# A minibinder for cyanobacterial glycerol-3-phosphate dehydrogenase

The starting design is a 63-residue minibinder that lays its β-strands across helices of glycerol-3-phosphate dehydrogenase [NAD(P)+] from Cyanophyceae. All structures and binding effects described here are computed, not measured.

Target sequence: MVASEDVVAAAKVQEIFSSDIFRVYSNQDPIGTELGGTLKNVMAIASGVCDGLQLGTNAKSALLTRALPEMIRIGTELGASRETFFGLSGLGDLIATCYSPLSRNYRVGYGLSEGKTLEQILIELGSTAEGINTANVLIELAQKHRIAIPISRQVYQLINGETTPQEAVKELMARDLKAEFDVLS

Starting design: DDEDDMTISVTMDDNGIITVTIDFDDGSTITDTFTLEDDRISSAEAERTDKNGNRSIVRAEFQ

Structure prediction before any mutation:
Amino acid sequence: MVASEDVVAAAKVQEIFSSDIFRVYSNQDPIGTELGGTLKNVMAIASGVCDGLQLGTNAKSALLTRALPEMIRIGTELGASRETFFGLSGLGDLIATCYSPLSRNYRVGYGLSEGKTLEQILIELGSTAEGINTANVLIELAQKHRIAIPISRQVYQLINGETTPQEAVKELMARDLKAEFDVLS
Amino acid sequence: DDEDDMTISVTMDDNGIITVTIDFDDGSTITDTFTLEDDRISSAEAERTDKNGNRSIVRAEFQ
Repeated sequence: MVASEDVVAAAKVQEIFSSDIFRVYSNQDPIGTELGGTLKNVMAIASGVCDGLQLGTNAKSALLTRALPEMIRIGTELGASRETFFGLSGLGDLIATCYSPLSRNYRVGYGLSEGKTLEQILIELGSTAEGINTANVLIELAQKHRIAIPISRQVYQLINGETTPQEAVKELMARDLKAEFDVLS
Repeated sequence: DDEDDMTISVTMDDNGIITVTIDFDDGSTITDTFTLEDDRISSAEAERTDKNGNRSIVRAEFQ
């Protein structure tokens, strides 16, 4: 006997293997899918900074709480559907990238948090990382479209030697406390 | 901006389960749950409840 909640909810359960299936679910918005894949690389740099400073699980959760709205703001301004960023494909890629110590973007952020210069990090990696160029592009795009991109701005400033990891986190935490307070009020 | 009507939260528990909750002003919700194993996502679930209370669930497992 099915509970009345199941009848009202009309829930549909489907178990699916493979990243190809996630791509199928997200193919309805190719702009959003492409931007999600690109924007996650900047957030991975930020996640690496957070881990390299040993700020812990709560700080990373707070970072991701802010990262998703920032990605949505950028994406929708450029013609993406915001729904693409809510799905398992978009969020799954963000989560996997931010928690992967092998990600080149994550390793850039980690190295910056250790006090290495970007040049030193890229030599150690043997290549560049896509999030570096993305951060530079987002600054110009956000200025043109008047988009609030606080995480990406701090990543940009770190990459270009304009701030320190500690100061960047301080700036982001000040805004996170305000947003958290507003939610609790 | 499109996010003005939503409240987003991300939490991670001690078992490596990450939950993303999005609450919209119209009463609809999205809850995405990701299970991490060995620093990789092993499975995910998305539950959507629309403004009329209709629910849908999608699950995926990763290689």

The binder's first strand places M6, I8, V10 and M12 along a track from target F86, past L68 and L64, to T57. Binder V20, F34 and I41 cover the target helix bearing L91, G92 and I95. At the rim, binder E3 and D5 form salt bridges with target R73 and R82, respectively. Every replacement below is in the binder.

1. I41->D replaces an isoleucine that rests on target G92, I95 and A96. Binding drops sharply, per the model, and the starting design remains the running best. The variant cannot be placed reliably, plausibly because this nonpolar patch offers nothing to compensate a buried carboxylate.

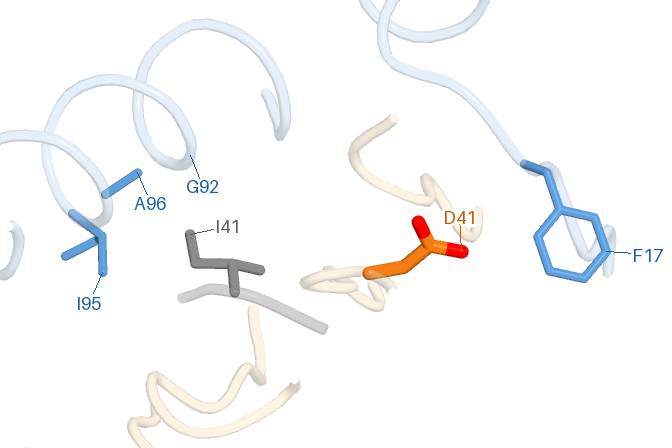
I41->D laid onto the earlier pose, with the old side chain gray, the new one orange and target F17, G92, I95 and A96 blue. In every panel, a dashed line is a polar contact in that particular model; a bond that most other predictions lack is treated as absent in the text.

2. V20->H changes a valine in contact with target L91. In predicted binding, the advantage goes to the running best by a wide margin. No dependable pose emerges; the larger, more polar ring probably fits poorly against the helix.

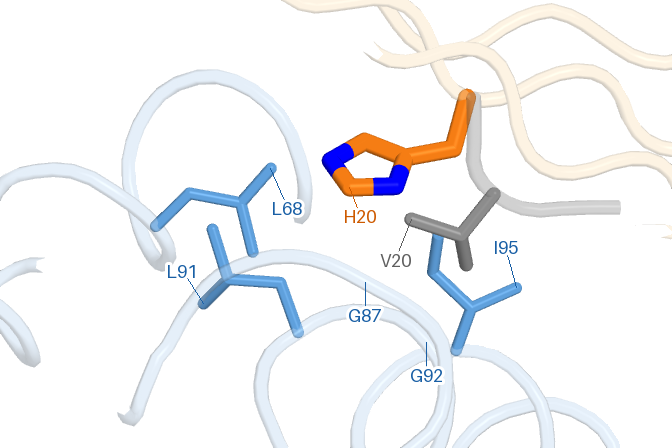
V20->H beside target L68, L91 and I95.

3. A46->E alters an alanine lying against target L88. The binder is predicted to hold the target more firmly, and the replacement is kept. Glutamate still meets L88, while the pose shifts and binder R48 gains a salt bridge with target E83, so the benefit may be indirect.

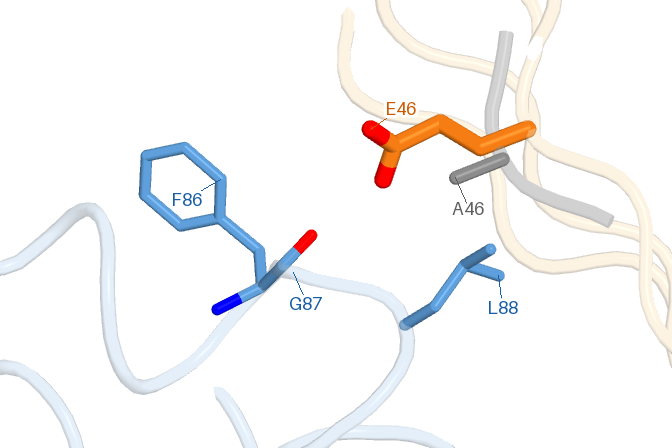
A46->E beside target F86, G87 and L88.

4. D2->P replaces a loop aspartate that has no stable contact in the current pose. Modelled binding rises, making this the running best. The pose moves again, with proline against target I72, R73 and T76 and its backbone hydrogen-bonded to R82, although binder D32 leaves target L88. The ring likely stiffens the loop and offers the helix a nonpolar face.

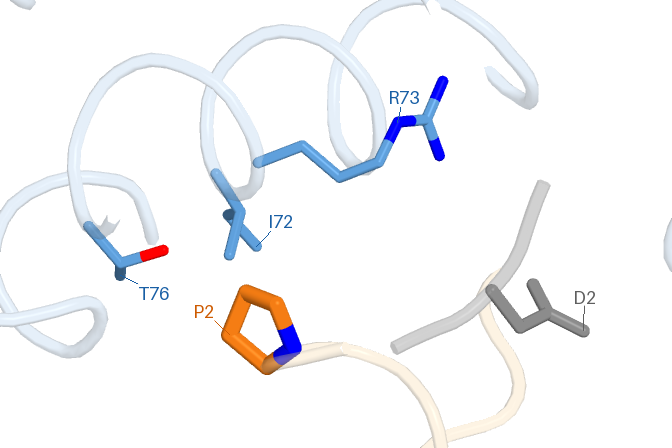
D2->P beside target I72, R73 and T76, with the old binder laid onto the new pose.

5. M12->V shortens a residue that touches target T57 and Y99 and makes a backbone hydrogen bond to S61. The predicted advantage goes to the variant, which is carried forward. Valine keeps that bond and nestles against target T57, K60 and S61, giving up Y99. Binder D32 regains target L88, whose backbone loses a hydrogen bond with binder E46. A compact, β-branched residue may suit both strand and site.

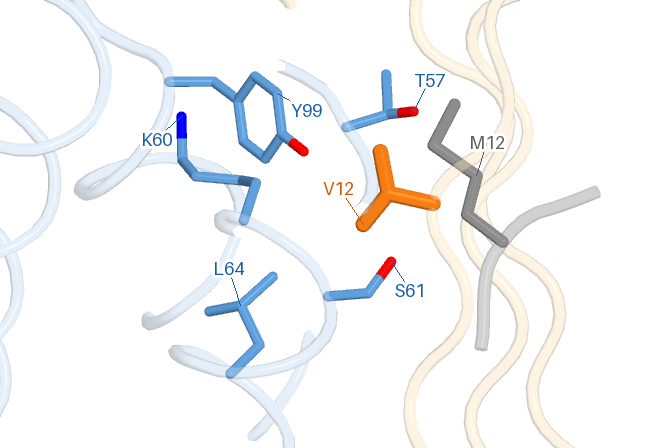
M12->V beside target T57, K60, S61 and Y99.

6. E45->R + R55->I + R59->V changes three peripheral residues: E45 grazes target L88, R55 grazes target V2, and R59 has no lasting partner. The binder is expected to hold about as firmly, so the running best stays. In a shifted pose, V59 meets target V7 and the other two make no stable contact, apparently an even trade.

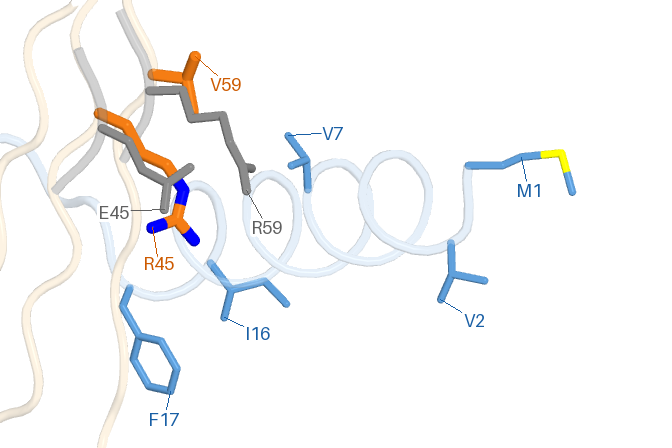
R59->V and E45->R, with target V2, V7, I16 and F17.

7. M6->Y replaces a methionine lying on target R82 and F86. Binding falls in the model, and the variant is set aside. Tyrosine retains only F86. As the pose shifts, binder P2 leaves target I72 and T76, and binder E3 loses its salt bridge with target R73. The rigid ring seems to displace the neighbouring loop.

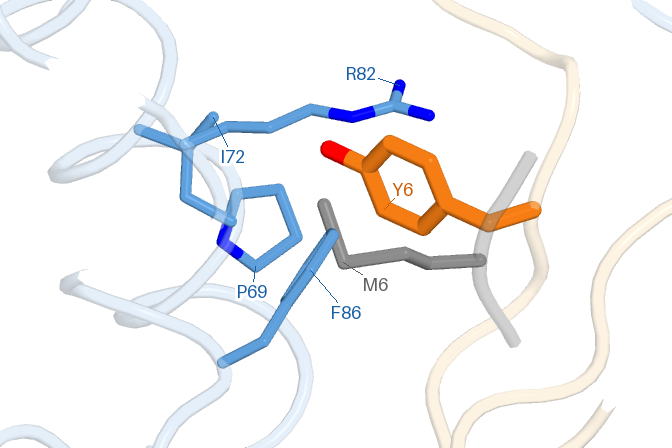
M6->Y beside target P69, I72, R82 and F86.

8. M6->T + V10->Y + R59->W changes the same methionine, the unengaged R59, and a valine that contacts target L64 and T65 with a backbone hydrogen bond to the latter. The prediction strongly favors the running best. The variant has no trustworthy pose. Crowding by tyrosine and lost reach at position 6 are both plausible, but their effects cannot be separated.

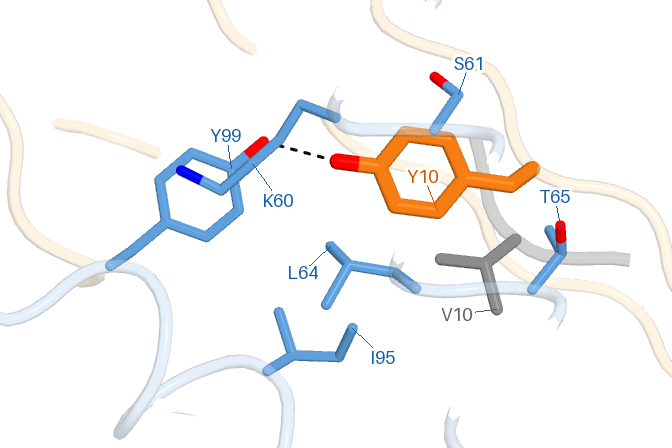
V10->Y beside target S61, L64, T65 and Y99.

9. P2->Y + E46->Q + R59->W replaces the proline on target I72, R73 and T76, the glutamate on target L88, and the free arginine. The binder is predicted to hold less firmly, and none of the three is kept. In the altered pose, Q46 retains L88 and hydrogen-bonds to the backbone of target F86, while W59 only brushes the surface. Y2 finds no stable partner, so losing the proline's contacts may be the main cost.

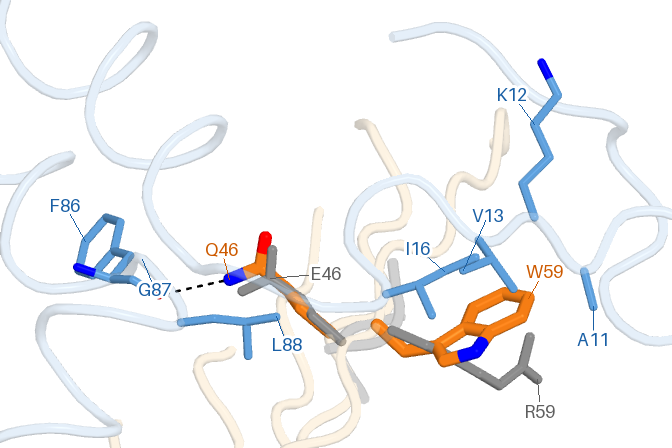
R59->W and E46->Q, with target A11, I16, F86 and L88.

10. R55->E reverses the charge of a residue that skims target V2. Binding holds roughly steady, per the model, and the running best is unchanged. Glutamate makes no persistent contact, suggesting that this side chain matters little.

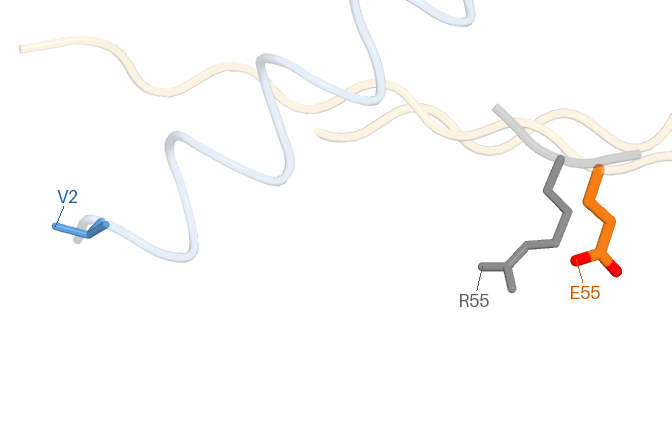
R55->E near target V2.

11. V12->I enlarges the valine on target T57, K60 and S61. Predicted binding is essentially a tie, and valine stays. Isoleucine touches the same three residues, though without the backbone hydrogen bond to S61; its extra carbon appears to add nothing.

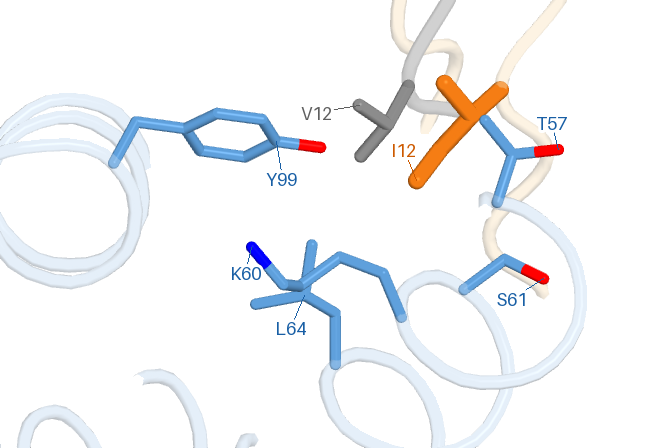
V12->I beside target T57, K60 and S61.

12. V10->I + V58->I + E61->R changes the valine on target L64 and T65, another on target L88, and a glutamate with no regular partner. The modelled binder holds more firmly, and all three are carried forward. Both isoleucines preserve the earlier contacts, though binder D32 leaves target L91. R61 forms a salt bridge with target E15 and backbone-to-backbone hydrogen bonds with I16 and S18. Complementary charge may help the strands pair, but no replacement is tested alone.

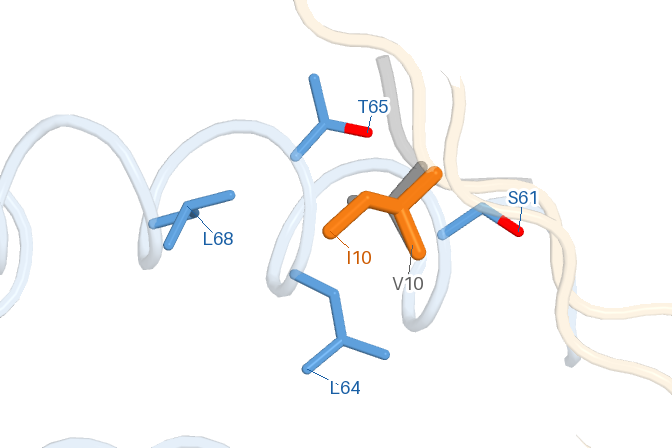
V10->I beside target S61, L64, T65 and L68.

13. D1->S changes the first residue, which has no settled contact. Computed binding rises, and serine is retained. It only grazes target R73, but binder M6 now reaches target I72. Removing a charge may let the acidic terminus settle, though the contacts explain little.

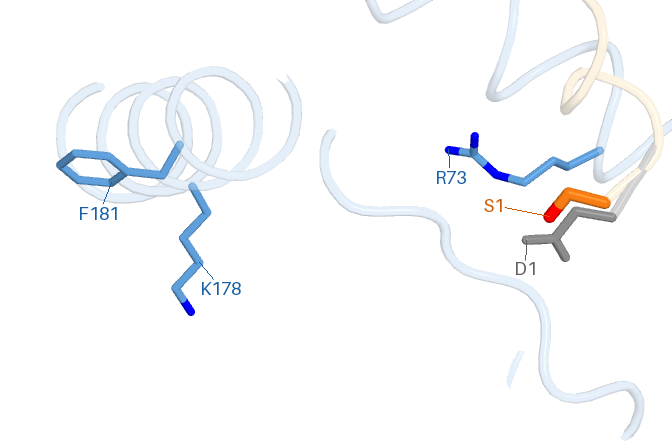
D1->S with target R73, K178 and F181.

14. L36->R replaces a leucine resting on target Y99. The running best has a large predicted advantage and stays. Arginine still meets Y99, but despite some new packing elsewhere, binder P2 loses target R73, binder M6 loses target R82, and binder I10 loses its hydrogen bond to target T65. A long, charged side chain here may unsettle the wider interface.

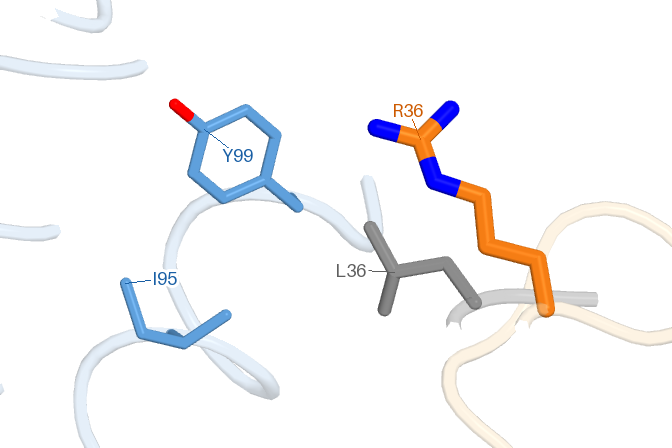
L36->R beside target I95 and Y99.

15. I8->L substitutes an isomer for the isoleucine on target L68 and P69. The binder is predicted to hold far less firmly, so isoleucine remains. Leucine keeps both contacts and adds target T65, yet binder I10 loses its hydrogen bond to T65 and binder M6 leaves target R82. Moving the branch point probably changes how the strand seats.

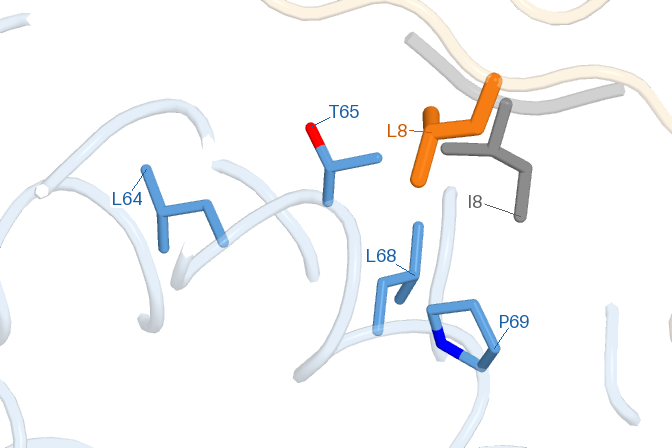
I8->L beside target T65, L68 and P69.

16. V20->I + N54->A + Q63->E alters the valine on target L91, an unengaged asparagine and a glutamine that brushes target F17. Binding drops, per the model, and the running best stands. I20 keeps L91, E63 settles on F17, A54 stays free, and binder D32 and E46 regain earlier interactions. These contacts do not explain the decline.

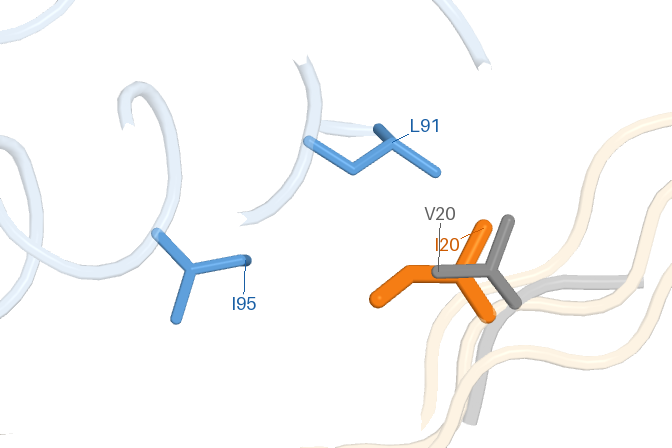
V20->I beside target L91 and I95.

17. I8->D puts a carboxylate in place of the isoleucine on target L68 and P69. The predicted advantage lies with the running best, which is retained. Aspartate touches target T65 and L68 but not P69. Some packing appears elsewhere, while binder P2, M6 and V12 each lose an interaction. Since nonpolar leucine also fares badly, isoleucine's β-branched shape likely matters beyond its hydrophobicity.

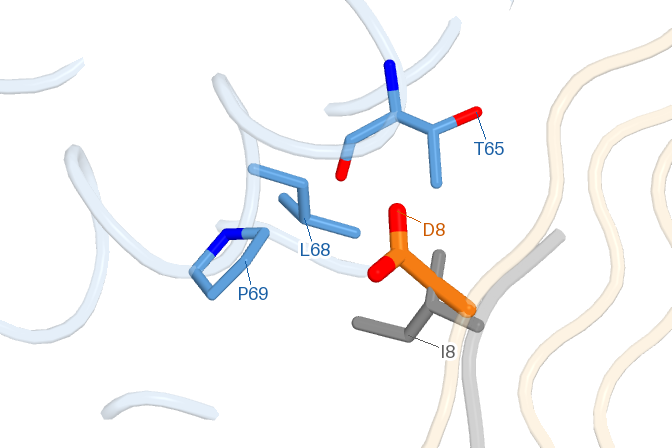
I8->D beside target T65, L68 and P69.

The best design overall is variant 13, which carries D1->S + D2->P + V10->I + M12->V + A46->E + V58->I + E61->R. It is predicted to bind far better than the starting design, with a confidently modelled interface.

Final design: SPEDDMTISITVDDNGIITVTIDFDDGSTITDTFTLEDDRISSAEEERTDKNGNRSIIRARFQ

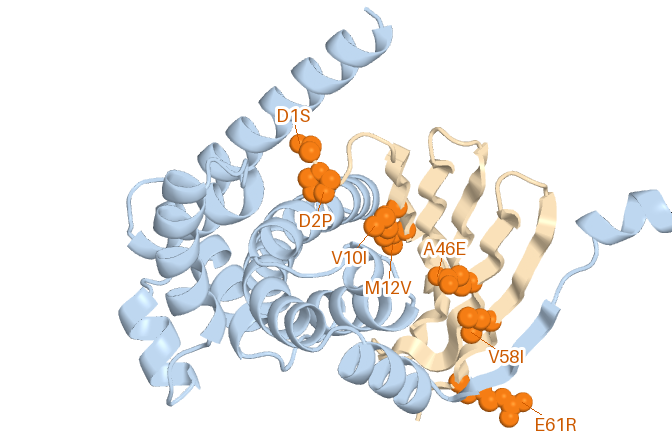
The final complex, with the target pale blue, the binder pale orange and the side chains that differ from the start as orange spheres.

Against this target, the predictions favor a closely fitted nonpolar sheet. Its first strand does best with flexible methionine at 6, isoleucine at 8, and β-branched valine or isoleucine at 10 and 12. Binder V20, L36 and I41, along with the unvaried I18 and F34, cover the target surface from L88 to Y99.

Around this core, the predictions favor serine at binder position 1, proline at 2 and glutamate at 46, with salt bridges to target R73, R82 and E83. In the final model, binder residues 55 to 61 pair by their backbones with target K12 to S18. Side chains at 55 and 59 seem to allow some variation, and arginine at 61 belongs to a favored combination. The changes to avoid, by prediction, are charge at 8, 36 or 41, histidine at 20, tyrosine at 6, and even the seemingly conservative leucine at 8.